User: A tryptophan sits on a strand of my target, a DUF5348 domain-containing protein from Bacillales. How does this nanobody engage it?

Target: MSRGILVFDQSEQEWRAWIGQEAYYIVQGDTFELRVQNRYFRAFLEKDWEWFVTLNYEVVFTLHPQEVYKIRINKQHHMKVGTPF

Starting binder: EVQLLESGGGEVQPGGSLRLSCAASGFTVSTYNMSWYRQAPGKQREWVSTIFWMGYGEYAESVKGRFTISRDNAKNTLYLQMSSLRAEDTAVYYCATPASPSGARIGPDDMAYWGQGTLVTVKP

The predicted pose of the binder on its target:
């Protein structure tokens, strides 16, 4: 698991995980870990009218595009932005 | 036409401070992720810091806690506040922007526009 931040891309209307100088796509149906109050929770990303994650299969947590969230991801499970095919 | 003009470089003693400025024209600074890079003599250009469109700053580990990226949207200007400067910080500093706000790679080859650079020298 690599530590990074979850940042909204305004032009694409999608989330990105930034790990140092690298960025990864984070799309609907993806799983990662979200830091809340110094603890990490399994997060499953979805969108209806708003973006949200379901934490530990139980709790809905709304994501706001203006916010930056601390996360952990397994880089092998996500496509790197700008990666050739 | 896009232009980026750095200023504020100079000579400083170890432990000193400088503020770099990057005046931008031809685009609105606050709509893109903007970055600072630096290049020491004989070395490759390296990433220093990025300010994301919503105002969040991210930093290379080597400068975290010592450098602060910021901007003034009214002046369309990007800043880098440098403190606790060390000899290893000696370099030409460049501001840069990608061609697209969704351009998430921040290596030197991923930037569309560069300033001319401003020299920072940290001396004993």
């Amino acid at each position: 698991m690599s530590r990074g931040i979850l940042v909204f891309d305004q032009s694409e209307q999608e989330w990105r995980a930034w790990i140092g100088q690298e960025a990864y796509y984070i799309v609907q149906g993806d799983t990662f870990e979200l830091r809340v109050q110094n603890r990490y929770f399994r997060a499953f990303l979805e969108k209806d009218w708003e973006w949200f994650v379901t934490l530990n299969y139980e709790v809905v947590f709304t994501l706001h595009p203006q916010e930056v969230y601390k996360i952990r991801i397994n880089k092998q499970h996500h496509m790197k932005v700008g990666t050739p095919f | 036409e896009v232009q980026l003009l750095e200023s504020g470089g100079g000579e400083v003693q170890p432990g000193g401070s400088l503020r770099l400025s990057c005046a931008a024209s031809g685009f609105t600074v606050s709509t893109y992720n903007m970055s600072w890079y630096r290049q020491a003599p004989g070395k490759q250009r390296e990433w220093v810091s990025t300010i994301f469109w919503m105002g969040y700053g991210e930093y290379a580990e080597s400068v975290k806690g010592r450098f602060t990226i910021s901007r003034d949207n009214a002046k369309n200007t990007l800043y880098l506040q440098m403190s606790s400067l060390r000899a290893e910080d000696t370099a030409v500093y460049y501001c840069a922007t990608p061609a697209s706000p969704s351009g998430a790679r921040i290596g030197p080859d991923d930037m569309a526009y560069w300033g001319q650079g401003t020299l920072v020298t940290v001396k004993p």

Reply: That is target Trp18, which meets binder Phe52 in CDR2 and Ile106 in CDR3. Binder Trp53, Met54 and Tyr56 cover nearby surface. Numbering is sequential along each chain, not by an antibody scheme. Every structure and outcome here is a computed prediction, not a laboratory measurement.

User: My colleague thinks Ala104Trp in the binder makes binding poorer. Is that true?

Reply: Yes, predicted binding is far poorer. This CDR3 alanine rests against target Val81, while the tryptophan variant has no reliable placement. The large ring may not fit this version of the loop.

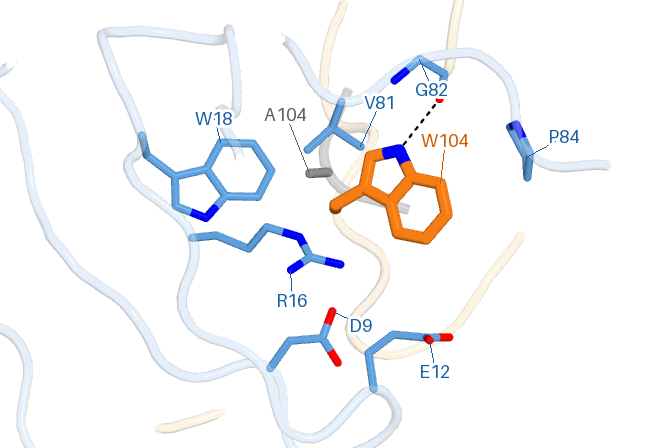
Ala104Trp near target Arg16, Trp18 and Val81, with the old side chain gray, the new one orange and target residues blue. Here and below, any dashes link polar atoms that lie close in one sampled model; only those that persist from model to model count as bonds in the text.

User: What does Ser102Lys do to the strength of the complex?

Reply: It is predicted to weaken it greatly. The CDR3 serine grazes target Asp9 and Ser11. Lysine could in principle pair with the aspartate, but no dependable pose emerges, perhaps because it is too long.

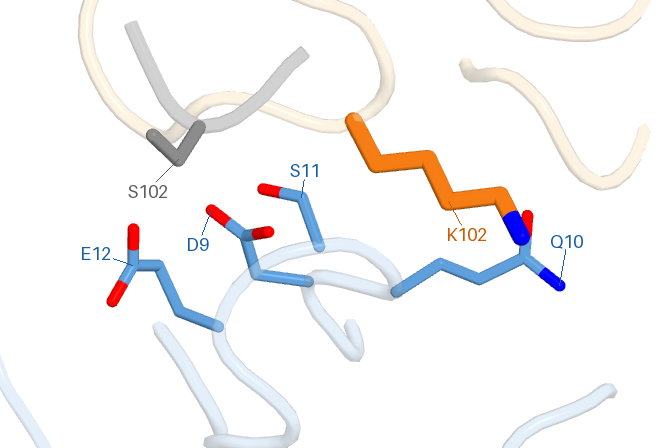
Ser102Lys laid onto the earlier pose, beside target Asp9 and Ser11.

User: Is binding enhanced by Ser102His together with Ala104Trp?

Reply: No, modelled binding is sharply diminished. Rings replace small side chains near target Asp9 and Val81, and the pose becomes uncertain. Tryptophan alone already does that, so histidine's share is unknown.

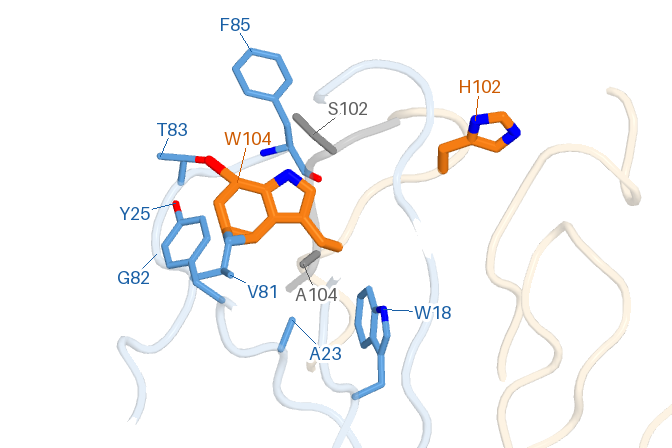
Ser102His and Ala104Trp, with target Trp18, Ala23 and Val81.

User: I'm thinking about Ser100Met. Worth it?

Reply: Probably not; binding is predicted to fall. This CDR3 serine has no consistent target contact, and the variant cannot be placed confidently, so contacts don't explain the loss.

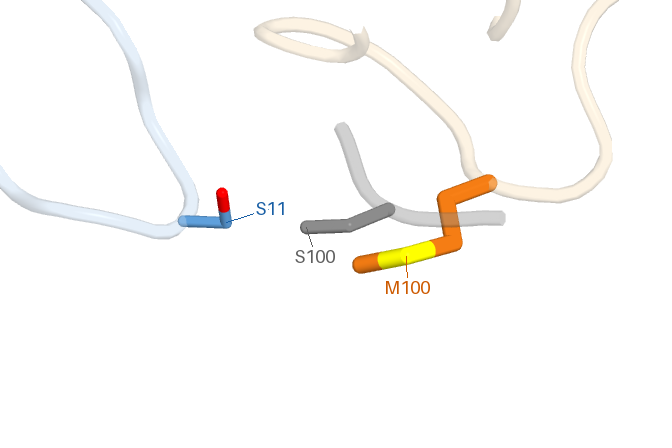
Ser100Met near target Ser11.

User: Does Glu58Ile bind more poorly, as my colleague suspects?

Reply: No, it is predicted to bind more strongly and becomes the current lead. The CDR2 glutamate only brushes target Ile5, while isoleucine also lightly reaches Trp18 and Gly20. This largely nonpolar patch probably prefers a hydrocarbon neighbor to a charge.

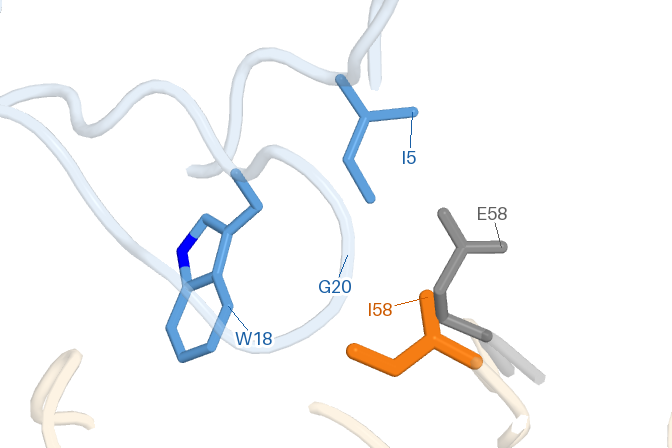
Glu58Ile beside target Ile5, Trp18 and Gly20.

User: What does Arg105Gly do to the current lead?

Reply: It weakens predicted binding. The CDR3 arginine skims target Val81 and Gly82, whereas glycine just grazes Trp18. Losing those light contacts or loosening the loop could be responsible.

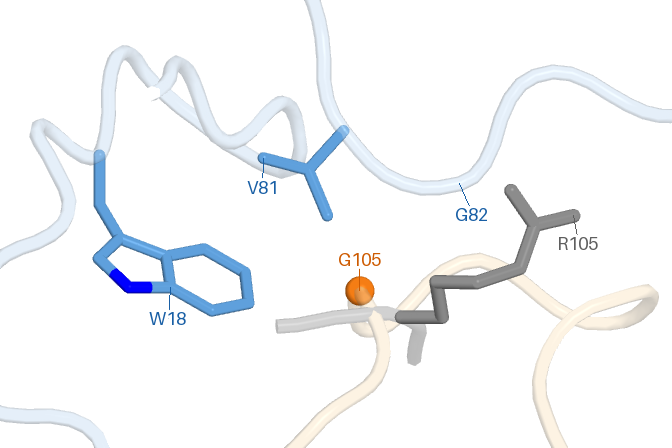
Arg105Gly with target Trp18, Val81 and Gly82.

User: Does Ser102Arg enhance binding?

Reply: No, expected binding is greatly diminished. In the current lead, the serine hydrogen-bonds to target Asp9 and Ser11 and to the backbone of Gln10 and Ser11. Arginine leaves no trustworthy pose, suggesting this niche needs a short polar group.

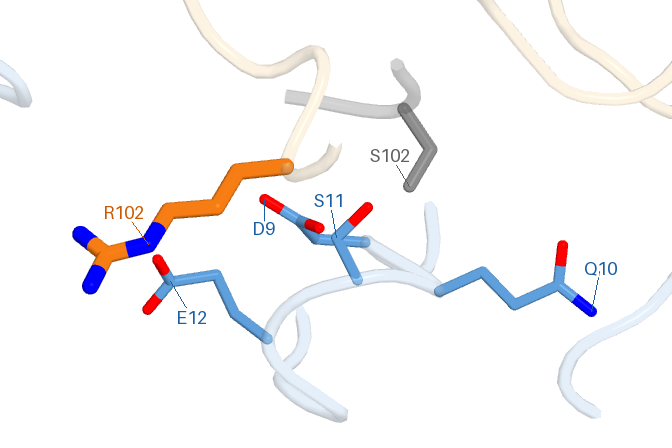
Ser102Arg laid onto the earlier pose, near target Asp9, Gln10 and Ser11.

User: Is Ala104Gly worth a round?

Reply: Not for binding; little change is expected, so alanine stays. Its packing against target Arg16, Trp18 and Val81 gives way to a backbone hydrogen bond with target Ala23, while binder Ser102 loses its bond to Asp9. These changes may roughly cancel.

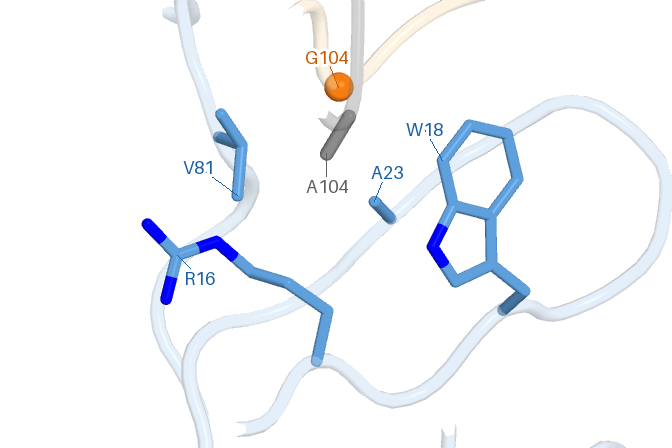
Ala104Gly among target Arg16, Trp18, Ala23 and Val81.

User: My colleague expects Ala104Ser to bind more poorly than the current lead. Do you agree?

Reply: No, predicted binding is stronger, and the edit is carried forward. Serine still lies against target Arg16 and Trp18 and adds a hydrogen bond to Asp9, plausibly the source of the gain. Binder Ser102 gives up bonds to target Asp9 and Ser11, while the backbone of binder Pro101 gains one to Ser11.

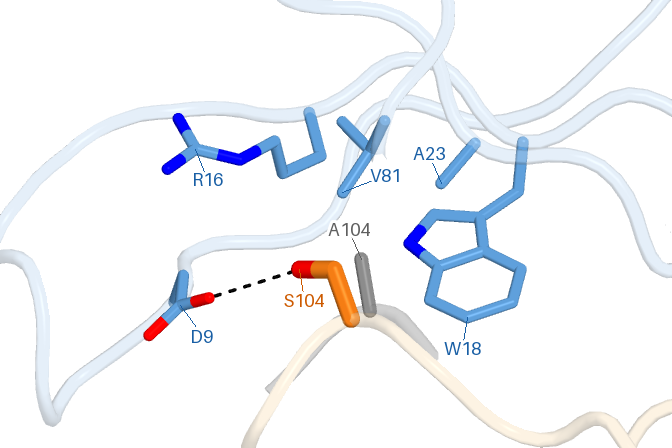
Ala104Ser with target Asp9, Arg16 and Trp18.

User: What do Trp53Tyr and Ser104Phe together do to the complex?

Reply: They weaken it severely in the prediction, leaving no credible pose. In the current lead, binder Trp53 hydrogen-bonds to the backbone of target Phe8 and rests against Phe8, Gln10, Pro65 and Gln66. Tyrosine may not reproduce that fit, and phenylalanine lacks serine's hydroxyl for target Asp9, but neither edit can be blamed separately.

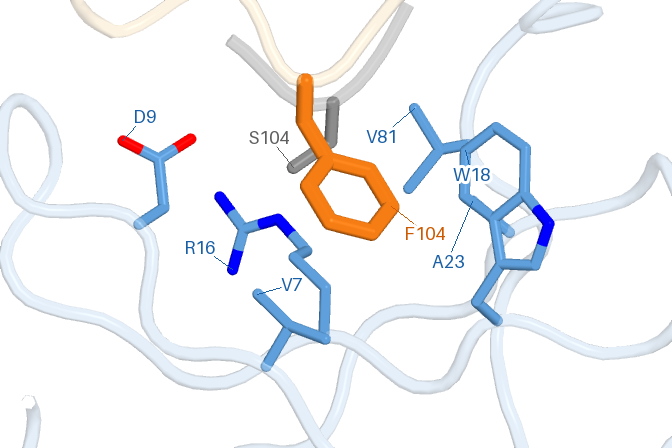
Ser104Phe near target Asp9, Arg16 and Trp18.

User: Is binding enhanced by Gly103Pro with Arg105Gly?

Reply: Yes, modelled binding is enhanced, and both join the current lead. Position 103 shifts its light contacts from target Asp9 and Ser11 to Ala23 and Val81, keeping Trp18. Position 105 leaves target Gly82 to skim Trp18, Gln21 and Glu22.

Binder Ser102 regains its bond to target Asp9, Ser104 forms a backbone bond with target Ala23, and Phe52 picks up target Ile5. Backbone-mediated bonds to target Gln10 and Ser11 disappear, as does framework Trp47's contact with target Gln21. Since Arg105Gly alone hurts an earlier lead, proline may shape a loop in which glycine is useful.

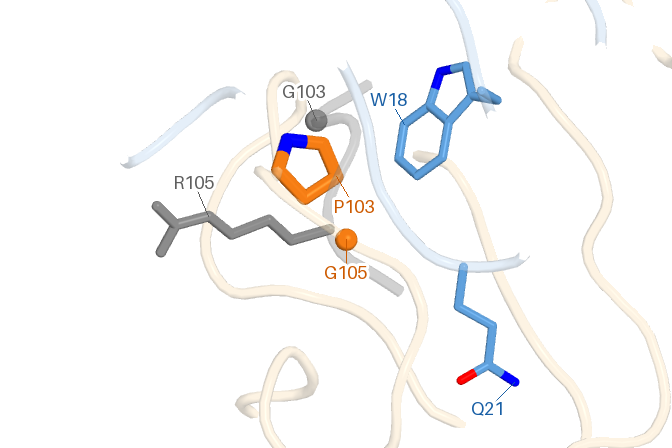
Gly103Pro and Arg105Gly near target Trp18 and Gln21, with the old binder laid onto the new pose.

User: I'm considering Gly105Val. Worth it?

Reply: Probably not; binding is predicted to fall steeply. Valine, like glycine, only brushes target Trp18 and Gln21. Binder Trp47 and Ile106 gain contacts with Gln21, but Ser104 loses its backbone bond to target Ala23. A branched residue may resist the shape this loop now takes.

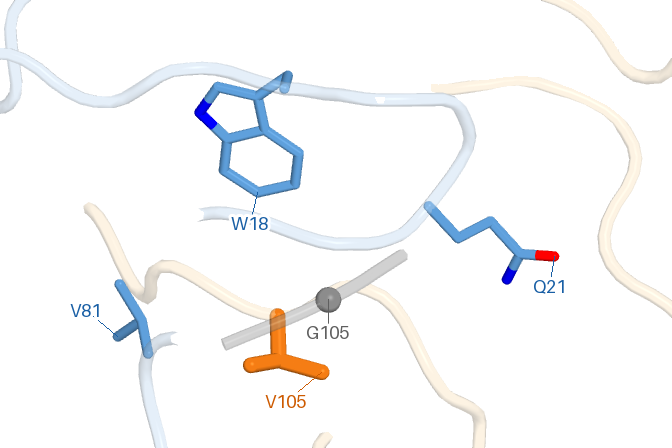
Gly105Val beside target Trp18, Gln21 and Val81.

User: Is my colleague right that Ile106Leu binds more poorly?

Reply: No, predicted binding is comparable, and isoleucine stays. Both isomers nestle against target Trp18 and Gln21 and form a backbone bond with Gln21. Binder Ser104's bond to target Ala23 disappears here too, so that loss alone is unlikely to explain the previous round.

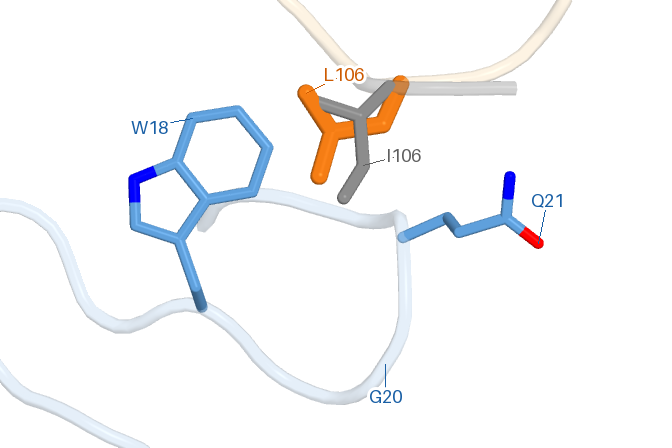
Ile106Leu with target Trp18, Gly20 and Gln21.

User: What does Met54Tyr do to the strength of the complex?

Reply: It is predicted to weaken it greatly. The CDR2 methionine lies against target Gln66 and Val68, but tyrosine keeps only Gln66. Binder Trp53 also loses its packing with target Phe8, Pro65 and Gln66, suggesting the rigid ring dislodges its neighbor.

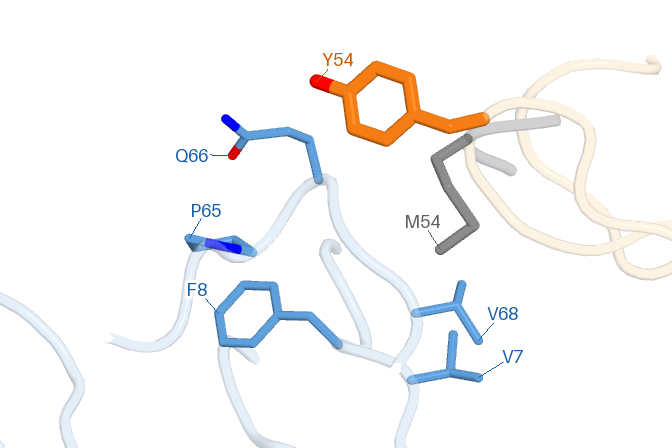
Met54Tyr near target Phe8, Pro65, Gln66 and Val68.

User: Does Ser102Arg enhance binding in the current lead?

Reply: No, computed binding again drops sharply. The serine that bonds to target Asp9 is gone, and the pose is unresolved. As with lysine, opposite charge apparently cannot make up for excess length.

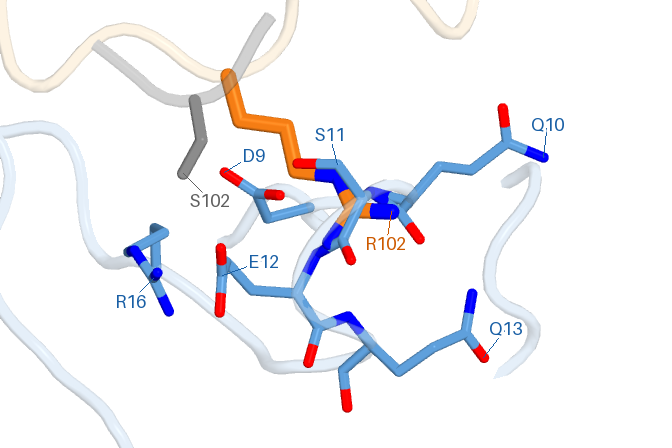
Ser102Arg laid onto the earlier pose, beside target Asp9, Glu12 and Arg16.

User: How about Ser104Tyr? Worth it?

Reply: Not for binding; no real change is expected, so serine stays. Tyrosine gives up the backbone bond to target Ala23 but keeps Val81 and adds Gly82. Bulk is therefore not always harmful here, perhaps because the reshaped loop leaves more room.

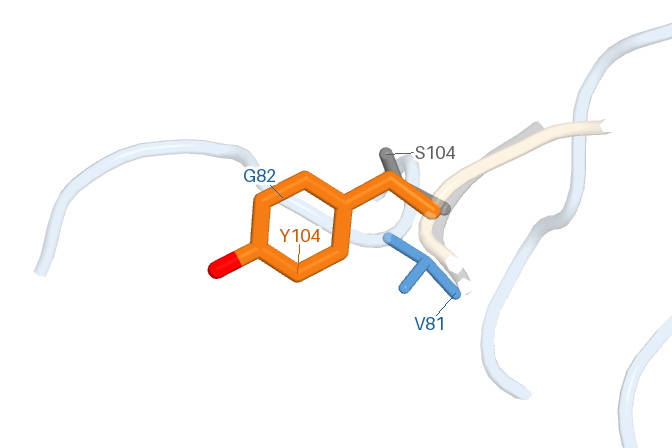
Ser104Tyr with target Val81 and Gly82.

User: My colleague thinks Pro103Ser binds more poorly. Your opinion?

Reply: The prediction agrees, by a wide margin. Proline lightly touches target Trp18, Ala23 and Val81, and serine only Trp18. The binder also loses its hydrogen bonds to target Asp9 and Ala23 and its packing against Pro65. Proline's constrained backbone probably holds its neighbors in position.

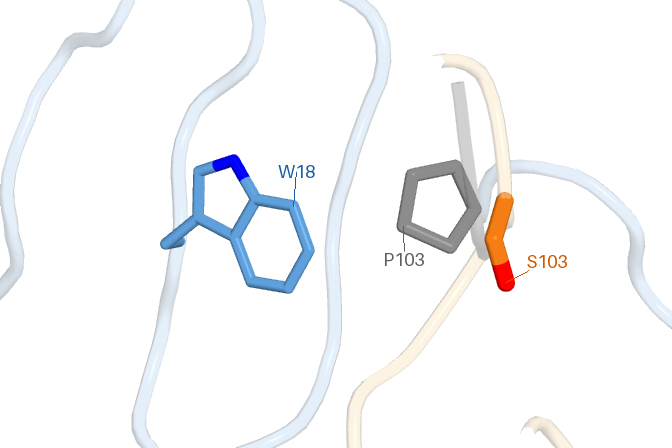
Pro103Ser beside target Trp18.

User: Which design ranks best overall?

Reply: The one carrying Glu58Ile, Gly103Pro, Ala104Ser and Arg105Gly. Its predicted binding is far better than the start's, with moderate confidence in the interface.

Final binder: EVQLLESGGGEVQPGGSLRLSCAASGFTVSTYNMSWYRQAPGKQREWVSTIFWMGYGIYAESVKGRFTISRDNAKNTLYLQMSSLRAEDTAVYYCATPASPSPSGIGPDDMAYWGQGTLVTVKP

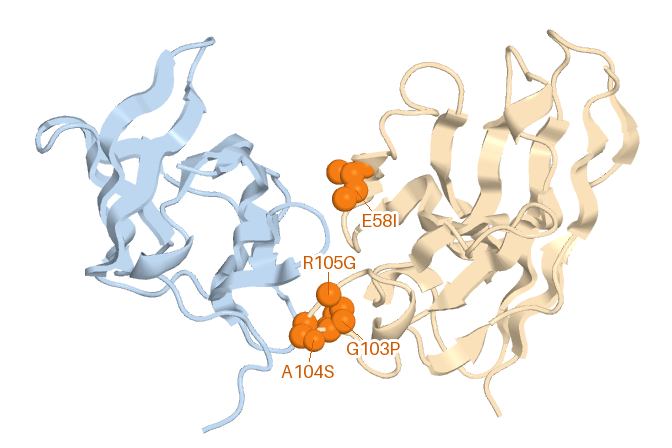
The whole final complex, with the target pale blue, the binder pale orange and side chains that differ from the start as orange spheres.

User: What does this target want from a binder?

Reply: The predictions favor a largely hydrophobic CDR2. Aromatic Phe52 and Tyr56 together cover target Ile5, Val7, Trp18 and Val68, and Trp53 bonds to the backbone of target Phe8. Flexible methionine suits position 54, and nonpolar isoleucine suits 58.

In CDR3, they favor a small hydroxyl at 102 for target Asp9, proline at 103 paired with glycine at 105, and isoleucine or leucine at 106 against target Trp18 and Gln21. Serine at 104 meets target Ala23 and Val81, though tyrosine does about as well in that loop.

They argue against long basic side chains at 102, methionine at 100, tyrosine at 54, tryptophan at 104 in the starting loop, and serine at 103 or valine at 105 in the final one.